Scientist: How does a small helical binder grip a site that mixes aromatic rings, exposed backbone and positive charges? The target is ribosomal protein bL9 from the Parcubacteria group.

Target: MAKVIFLQNIRNVAQVGDIKNVADGYARNFLLPRKLAVLATNNSLKMAEQLKQKRALETQKEEGVIIELIEKLTNYTLNIERAANEDGTLYDGLDSAEISGYLKKEHFLIEPEQINLEASLKKVGVYEIEIEFSKDKKVTLKIEIKKLAD

Starting binder: PEFEEVSEEEKKEVIEEMRRYLRKYGRRNPKFAREFKRLLRRLERAKIFQEFHEVVMKMNELIEAVQ

Structure prediction before any mutation:
């Protein structure tokens, strides 16, 4: 086993600055040659501490952005106009991807995966949907769908 | 590079190392042996970077737990 410090995020494996014991062949054949990690030394451990502090600061900034976004969305109603029949039924339903597109057009950077929508919205009306930023950070977005004029 | 392919040459030393750990700890640790063999089969079949690295990290955790 070799002790290494990760230099890059690897999904489900490690984050920048993580210190882990790994199989020797894995370090030698995959991590070190690709500069995904370095061997743990006194100097590289100091560098890992600095990377951890930088990551913690970036996480704090990201949380601040999420909190501000939640505050803005709490009092916001997304107004959408779509083609619908006389009964108010949309010709094409609204799914998470389309709602994300409308939000991005209004400068709210929300990805479809963050929108909790069980089924597409199929009629004009007022809806409340949940947007999830993290386990503990969620907001309810109000959406108003109207029949397109003209 | 999440979808980068890994070659059988790159995997060879890692797989051989994992087989040595299985021989070293497998006889005295039946739960380790069972799960480690399952992961080793996945490791041998893995063709992309993300798949290979996820399996290796699970195997590393099992090794640490029995040392």
């Amino acid at each position: 086993m070799a002790k290494v410090i990760f230099l890059q995020n690897i999904r489900n494996v490690a984050q920048v600055g993580d210190i882990k014991n790994v199989a020797d062949g894995y370090a030698r054949n995959f991590l070190l040659p690709r500069k995904l990690a370095v061997l743990a030394t006194n100097n590289s451990l100091k560098m890992a501490e600095q990377l951890k502090q930088k990551r913690a600061l970036e996480t704090q900034k990201e949380e601040g952005v999420i909190i501000e976004l939640i505050e803005k969305l709490t009092n916001y109603t997304l107004n959408i106009e779509r083609a619908a029949n006389e009964d108010g039924t949309l010709y094409d339903g609204l799914d998470s991807a389309e709602i994300s597109g409308y939000l991005k057009k209004e400068h709210f950077l929300i990805e479809p995966e963050q929108i909790n929508l069980e089924a597409s919205l199929k009629k004009v009306g007022v809806y409340e949907i949940e947007i999830e930023f993290s386990k503990d950070k969620k907001v309810t977005l109000k959406i108003e769908i109207k029949k397109l004029a003209d | 590079p999440e979808f980068e392919e890994v070659s059988e040459e790159e995997k060879k030393e890692v797989i051989e190392e994992m087989r040595r750990y299985l021989r070293k700890y497998g006889r005295r640790n039946p739960k380790f042996a069972r799960e480690f063999k399952r992961l080793l089969r996945r490791l041998e079949r893995a063709k992309i970077f993300q798949e290979f690295h996820e399996v290796v990290m699970k195997m590393n955790e099992l090794i640490e737990a029995v040392q």

Colleague: The binder lays helices 1 and 3 around the target's Y26 and F30, while its N-terminal glutamates pair with the target's R11 and R34. All structures and binding outcomes here are computed, not measured.

Scientist: With that design as the reference, what's the effect of E4R/V56H on binding?

Colleague: Negative, by prediction. The binder's E4 loses its salt bridge to target R34, and the arginine puts like charges together. H56 keeps valine's contact with target Y26 and adds a hydrogen bond to the A23 backbone, but that apparently doesn't compensate.

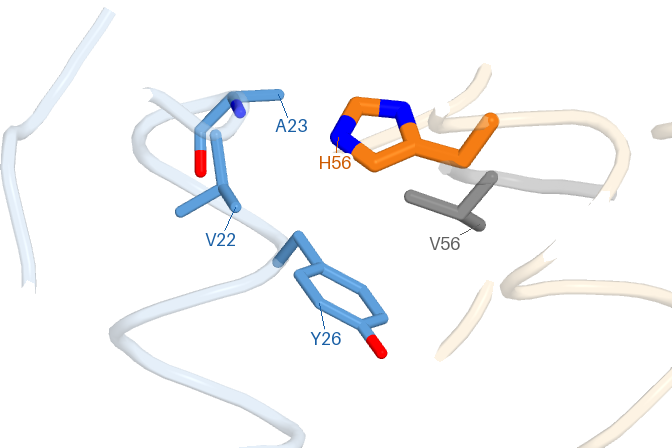
V56H beside target V22, A23 and Y26, with the old side chain gray, the new one orange and target residues blue. These views use one predicted model apiece and draw its polar contacts as dashes; a bond that most other predictions lack is treated as absent in the text.

Scientist: If I introduce E54S/Q67M, does binding go down?

Colleague: Yes, it's predicted to drop. In helix 3, E54 hydrogen-bonds to target N12, whereas the shorter serine only grazes V13. That loss may outweigh the closer contact M67 makes with target M1.

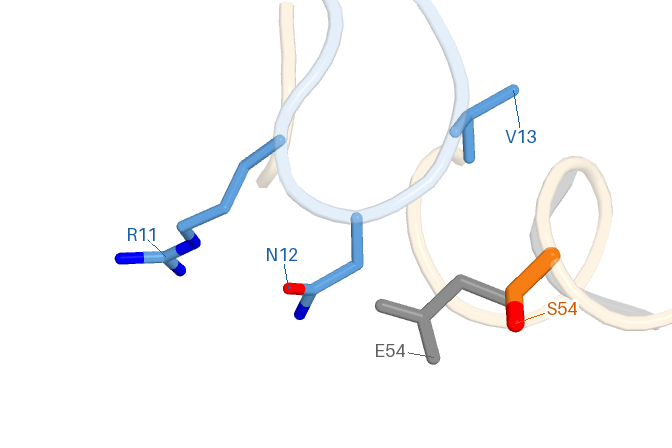
E54S with target R11, N12 and V13.

Scientist: Is E4W/F49W/N60L worth synthesizing if my goal is a gain in predicted binding?

Colleague: No, it's predicted to bind far worse, and no reliable complex emerges. The substitutions remove the salt bridge to target R34, enlarge the ring beside L36, and take away a side chain able to hydrogen-bond to the A23 backbone. Their effects can't be separated.

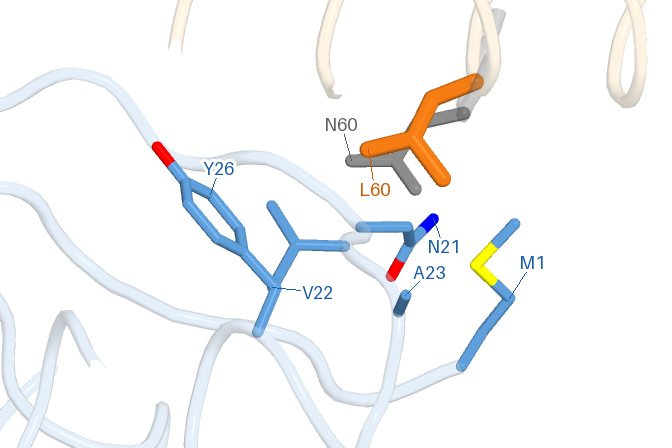
N60L with target M1, N21, V22, A23 and Y26.

Scientist: Will E4D/M18W let the binder engage the target more strongly?

Colleague: No, less strongly in the model. Aspartate keeps the charge but seems too short to reach target R34. W18 rests against target A23, which methionine only brushes, but the binder's Y21 loses its hydrogen bond to the target's M1 backbone.

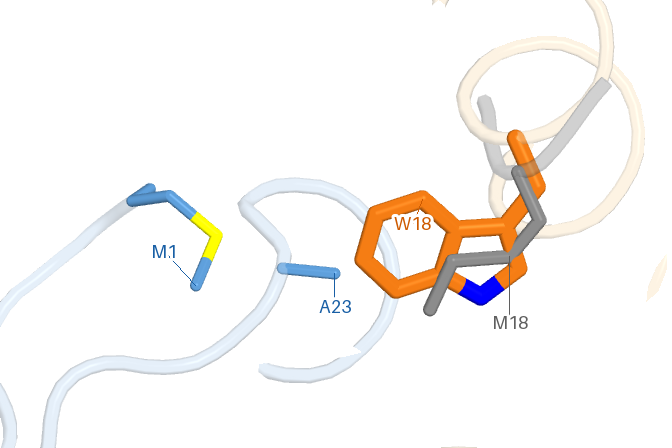
M18W with target M1 and A23.

Scientist: Quick sanity check on K11Y/E17I/E54Y: gain, loss, or wash?

Colleague: A large predicted loss, with no dependable placement of the binder. K11 is marginal to the interface, but E17 hydrogen-bonds to the backbone of target D24 and G25, which isoleucine's side chain can't do. E54's bond to target N12 is also at stake.

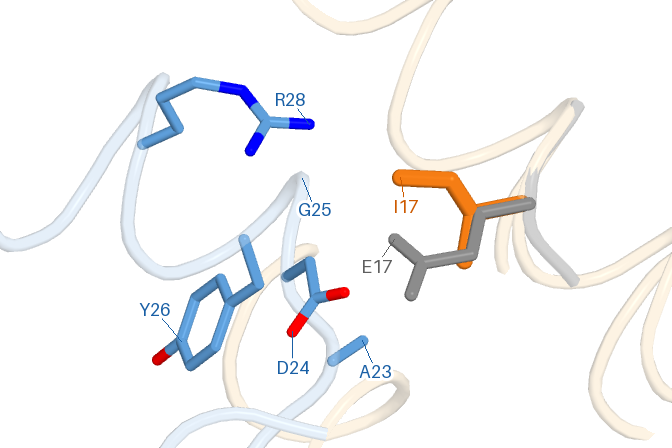
E17I, overlaid on the earlier design's pose, with target A23, D24, G25, Y26 and R28.

Scientist: Is V14Y/Q50D/N60L a weaker or stronger partner?

Colleague: Much weaker, the prediction suggests, and the pose is uncertain. V14 nestles against target G25, Y26 and F30, where tyrosine may not fit. The other two substitutions replace residues that hydrogen-bond to the target backbone at R11 and A23.

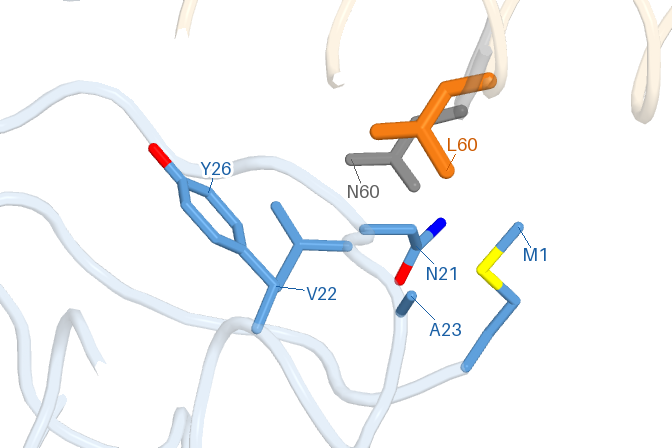
N60L with target M1, N21, V22, A23 and Y26.

Scientist: What does E35R/N60S do to binding?

Colleague: The predicted effect is positive, so this becomes the reference. Serine gives up asparagine's contact with target M1 but keeps V22 and the hydrogen bond to A23. The binder's F49 and F52 gain contacts around the target's aromatic rings, although the E4 salt bridge lapses. A smaller residue may let helix 3 settle better, but R35 could contribute without touching the target.

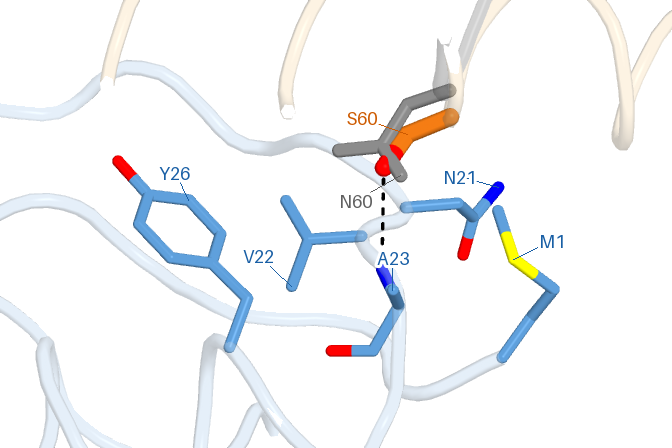
N60S with target M1, N21, V22, A23 and Y26.

Scientist: Does binding go down with Y21E/R35E/S60M?

Colleague: Yes, it's expected to drop sharply. E21 loses tyrosine's contact and hydrogen bond with target M1. M60 touches target M1, V22 and A23 but forfeits serine's hydrogen bond, while position 35 stays off the interface. The lost backbone bonds are plausible causes.

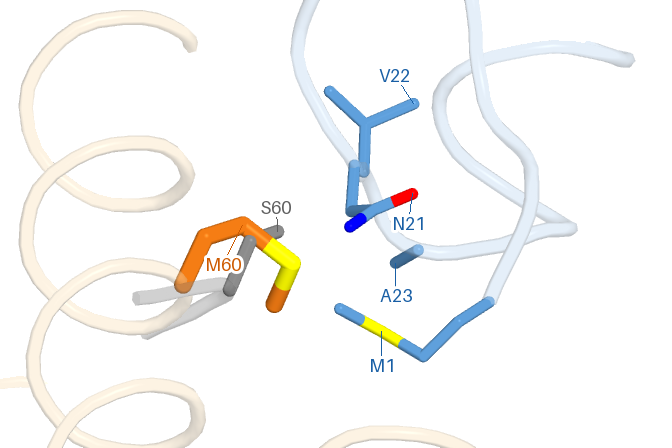
S60M with target M1, N21, V22 and A23.

Scientist: Is V14N/S60E/E64D worth making?

Colleague: No, it's predicted to bind far worse, without a credible docked structure. Glutamate can't ordinarily donate a hydrogen bond to target A23 as serine can, D64 may fall short of target N21, and N14 makes a nonpolar contact polar. Any of these could matter.

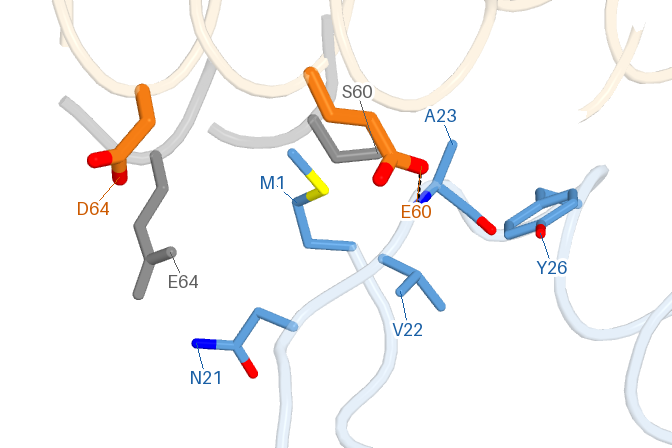
S60E/E64D with target M1, N21, V22, A23 and Y26.

Scientist: Will E17K/H53I/S60L engage the target more strongly?

Colleague: No, far less strongly by prediction, and the arrangement is unresolved. Lysine might seem a good match for target D24, but it can't accept backbone hydrogen bonds as E17 does. The other substitutions remove the groups that bond to target Y26 and A23.

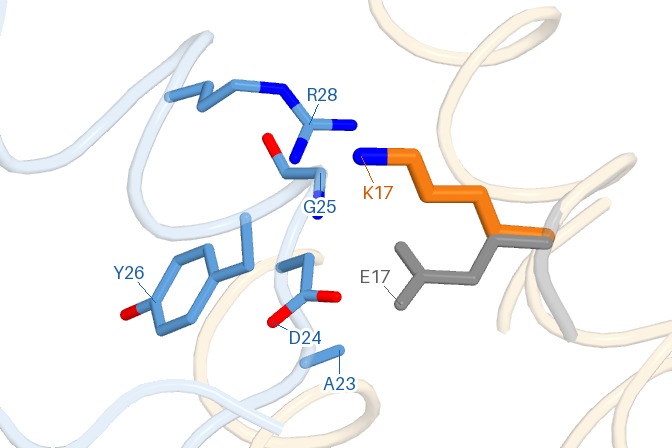
E17K, overlaid on the earlier design's pose, with target A23, D24, G25, Y26 and R28.

Scientist: And F49N/Q50M: gain, loss, or wash?

Colleague: A computed loss. The binder's F49 lies against target F30 and R34, whereas asparagine only skims F30. Methionine gives up Q50's hydrogen bond to the target's R11 backbone. Both seem to loosen this end of helix 3.

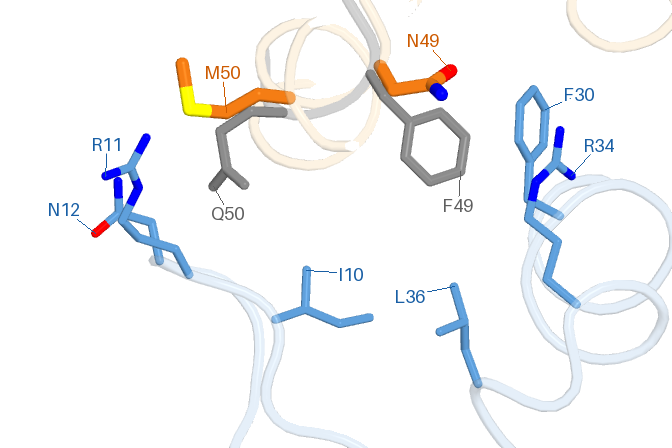
F49N/Q50M with target I10, R11, N12, F30, R34 and L36.

Scientist: Is S60Q/E64D a weaker or stronger partner?

Colleague: Much weaker, it appears from the model. Q60 retains the hydrogen bond to target A23, so that bond alone isn't enough. D64 loses glutamate's bond to target N21, and the binder's Y21 loses its bond to M1. Extra bulk at 60, shorter reach at 64, or both could be responsible.

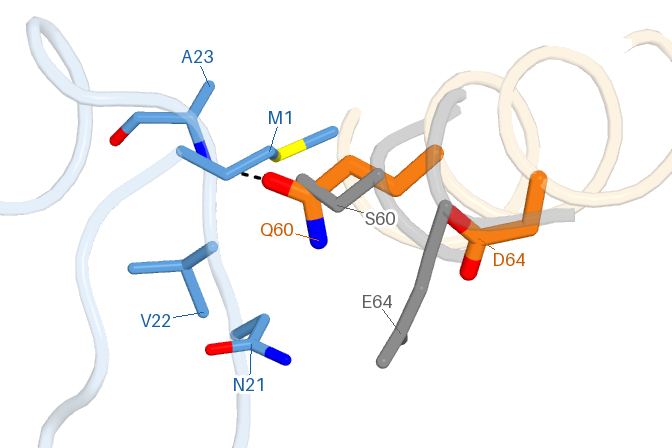
S60Q/E64D with target M1, N21, V22 and A23.

Scientist: What's the effect of E10K/R45K/F49Y?

Colleague: Positive, by prediction, making this the reference. K10 gives up glutamate's salt bridge to target R34 and lies along N29 and F30, while the binder's E4 pairs with R34 again. Y49 preserves the ring contacts with target F30 and R34, and position 45 stays away from the target. The contacts don't single out a cause.

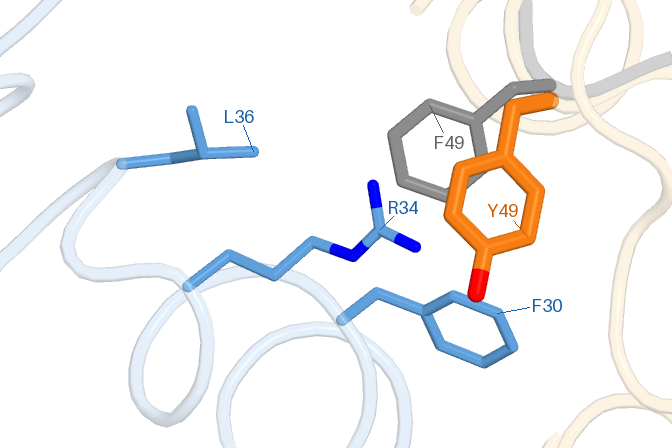
F49Y with target F30, R34 and L36.

Scientist: If I introduce E2Y/F52L, does binding go down?

Colleague: No, predicted binding holds about steady, and the reference stays. Leucine touches target Y26 and F30 just as phenylalanine does, so a ring seems optional there. Y2 gives up the salt bridge to target R11 with little apparent net cost.

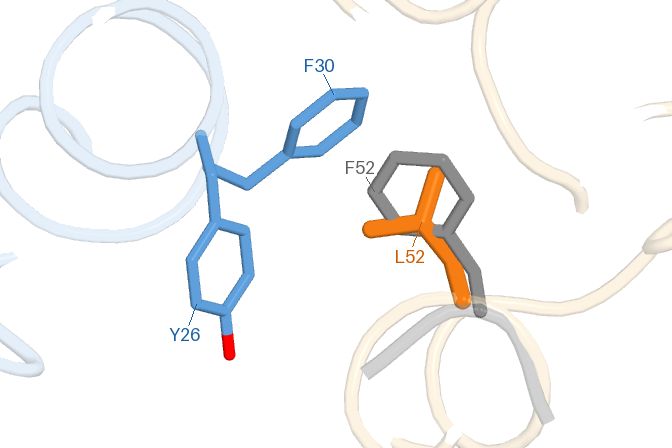
F52L with target Y26 and F30.

Scientist: Is P1S/V56A worth synthesizing?

Colleague: Yes, likely worth it given the predicted gain, and it becomes the reference. Alanine still touches target Y26, and the binder's H53 gains contact with F30 while F52 leaves Y26. Alanine favors helices more than valine does and may ease the fit. Position 1 makes no lasting contact either way, though its contribution can't be excluded.

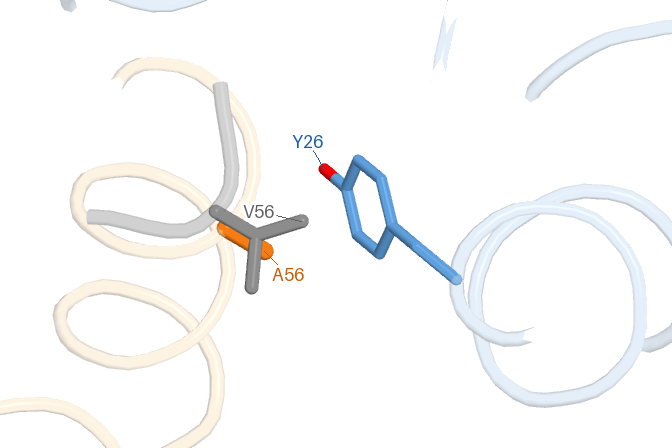
V56A with target Y26.

Scientist: Will V14D/E61D engage the target more strongly?

Colleague: No, about as strongly in the model, so it isn't kept. D14 retains valine's contacts with target G25 and F30 and adds hydrogen bonds to N29 and the Y26 backbone. Those gains may be offset as the binder's E17 and M18 lose contact with target A23. D61 loses only a faint touch on target K20.

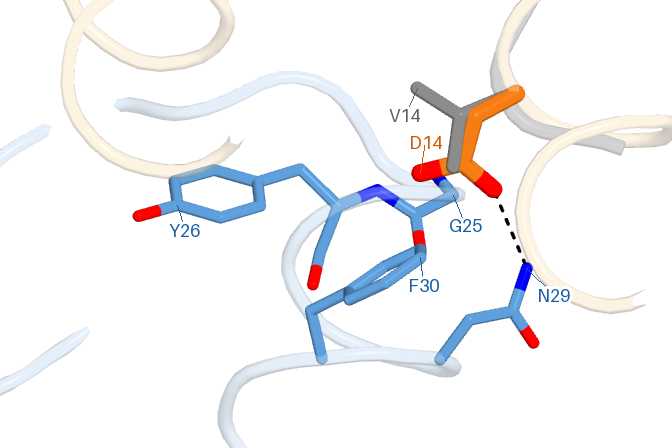
V14D with target G25, Y26, N29 and F30.

Scientist: Which design comes out best overall?

Colleague: The one carrying P1S/E10K/E35R/R45K/F49Y/V56A/N60S. Its modelled interface is confident, and it's predicted to bind far better than the starting design.

Final binder: SEFEEVSEEKKKEVIEEMRRYLRKYGRRNPKFARRFKRLLRRLEKAKIYQEFHEVAMKMSELIEAVQ

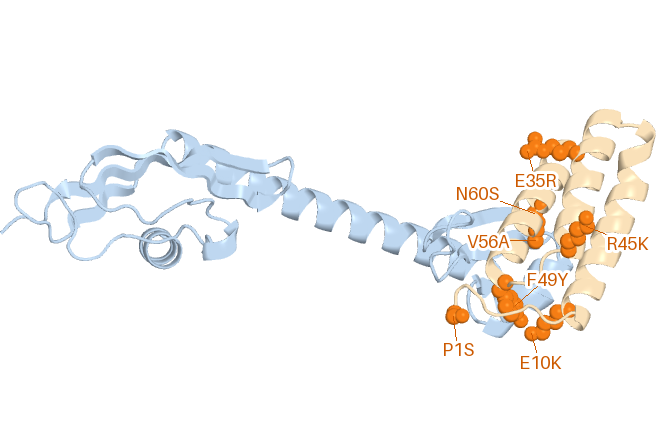
The final complex, with the target pale blue, the binder pale orange and side chains that differ from the start as orange spheres.

Scientist: So what does this target want from a binder?

Colleague: The predictions favor covering the target's Y26 and F30 with an aromatic residue at binder position 49, a hydrophobic one at 52, histidine at 53 and a small one at 56. Valine or aspartate serves at 14, and M57 covers the target's F6, V13 and V22.

Around that core, they favor hydrogen bonds to the target's backbone from the binder's E17, Y21, Q50 and a compact S60. Glutamates at 4, 54 and 64 have the reach for target R34, N12 and N21.

They disfavor large residues at 60, shortening those glutamates and removing the backbone bonding partners. Since every variant combines substitutions, these preferences remain inferences.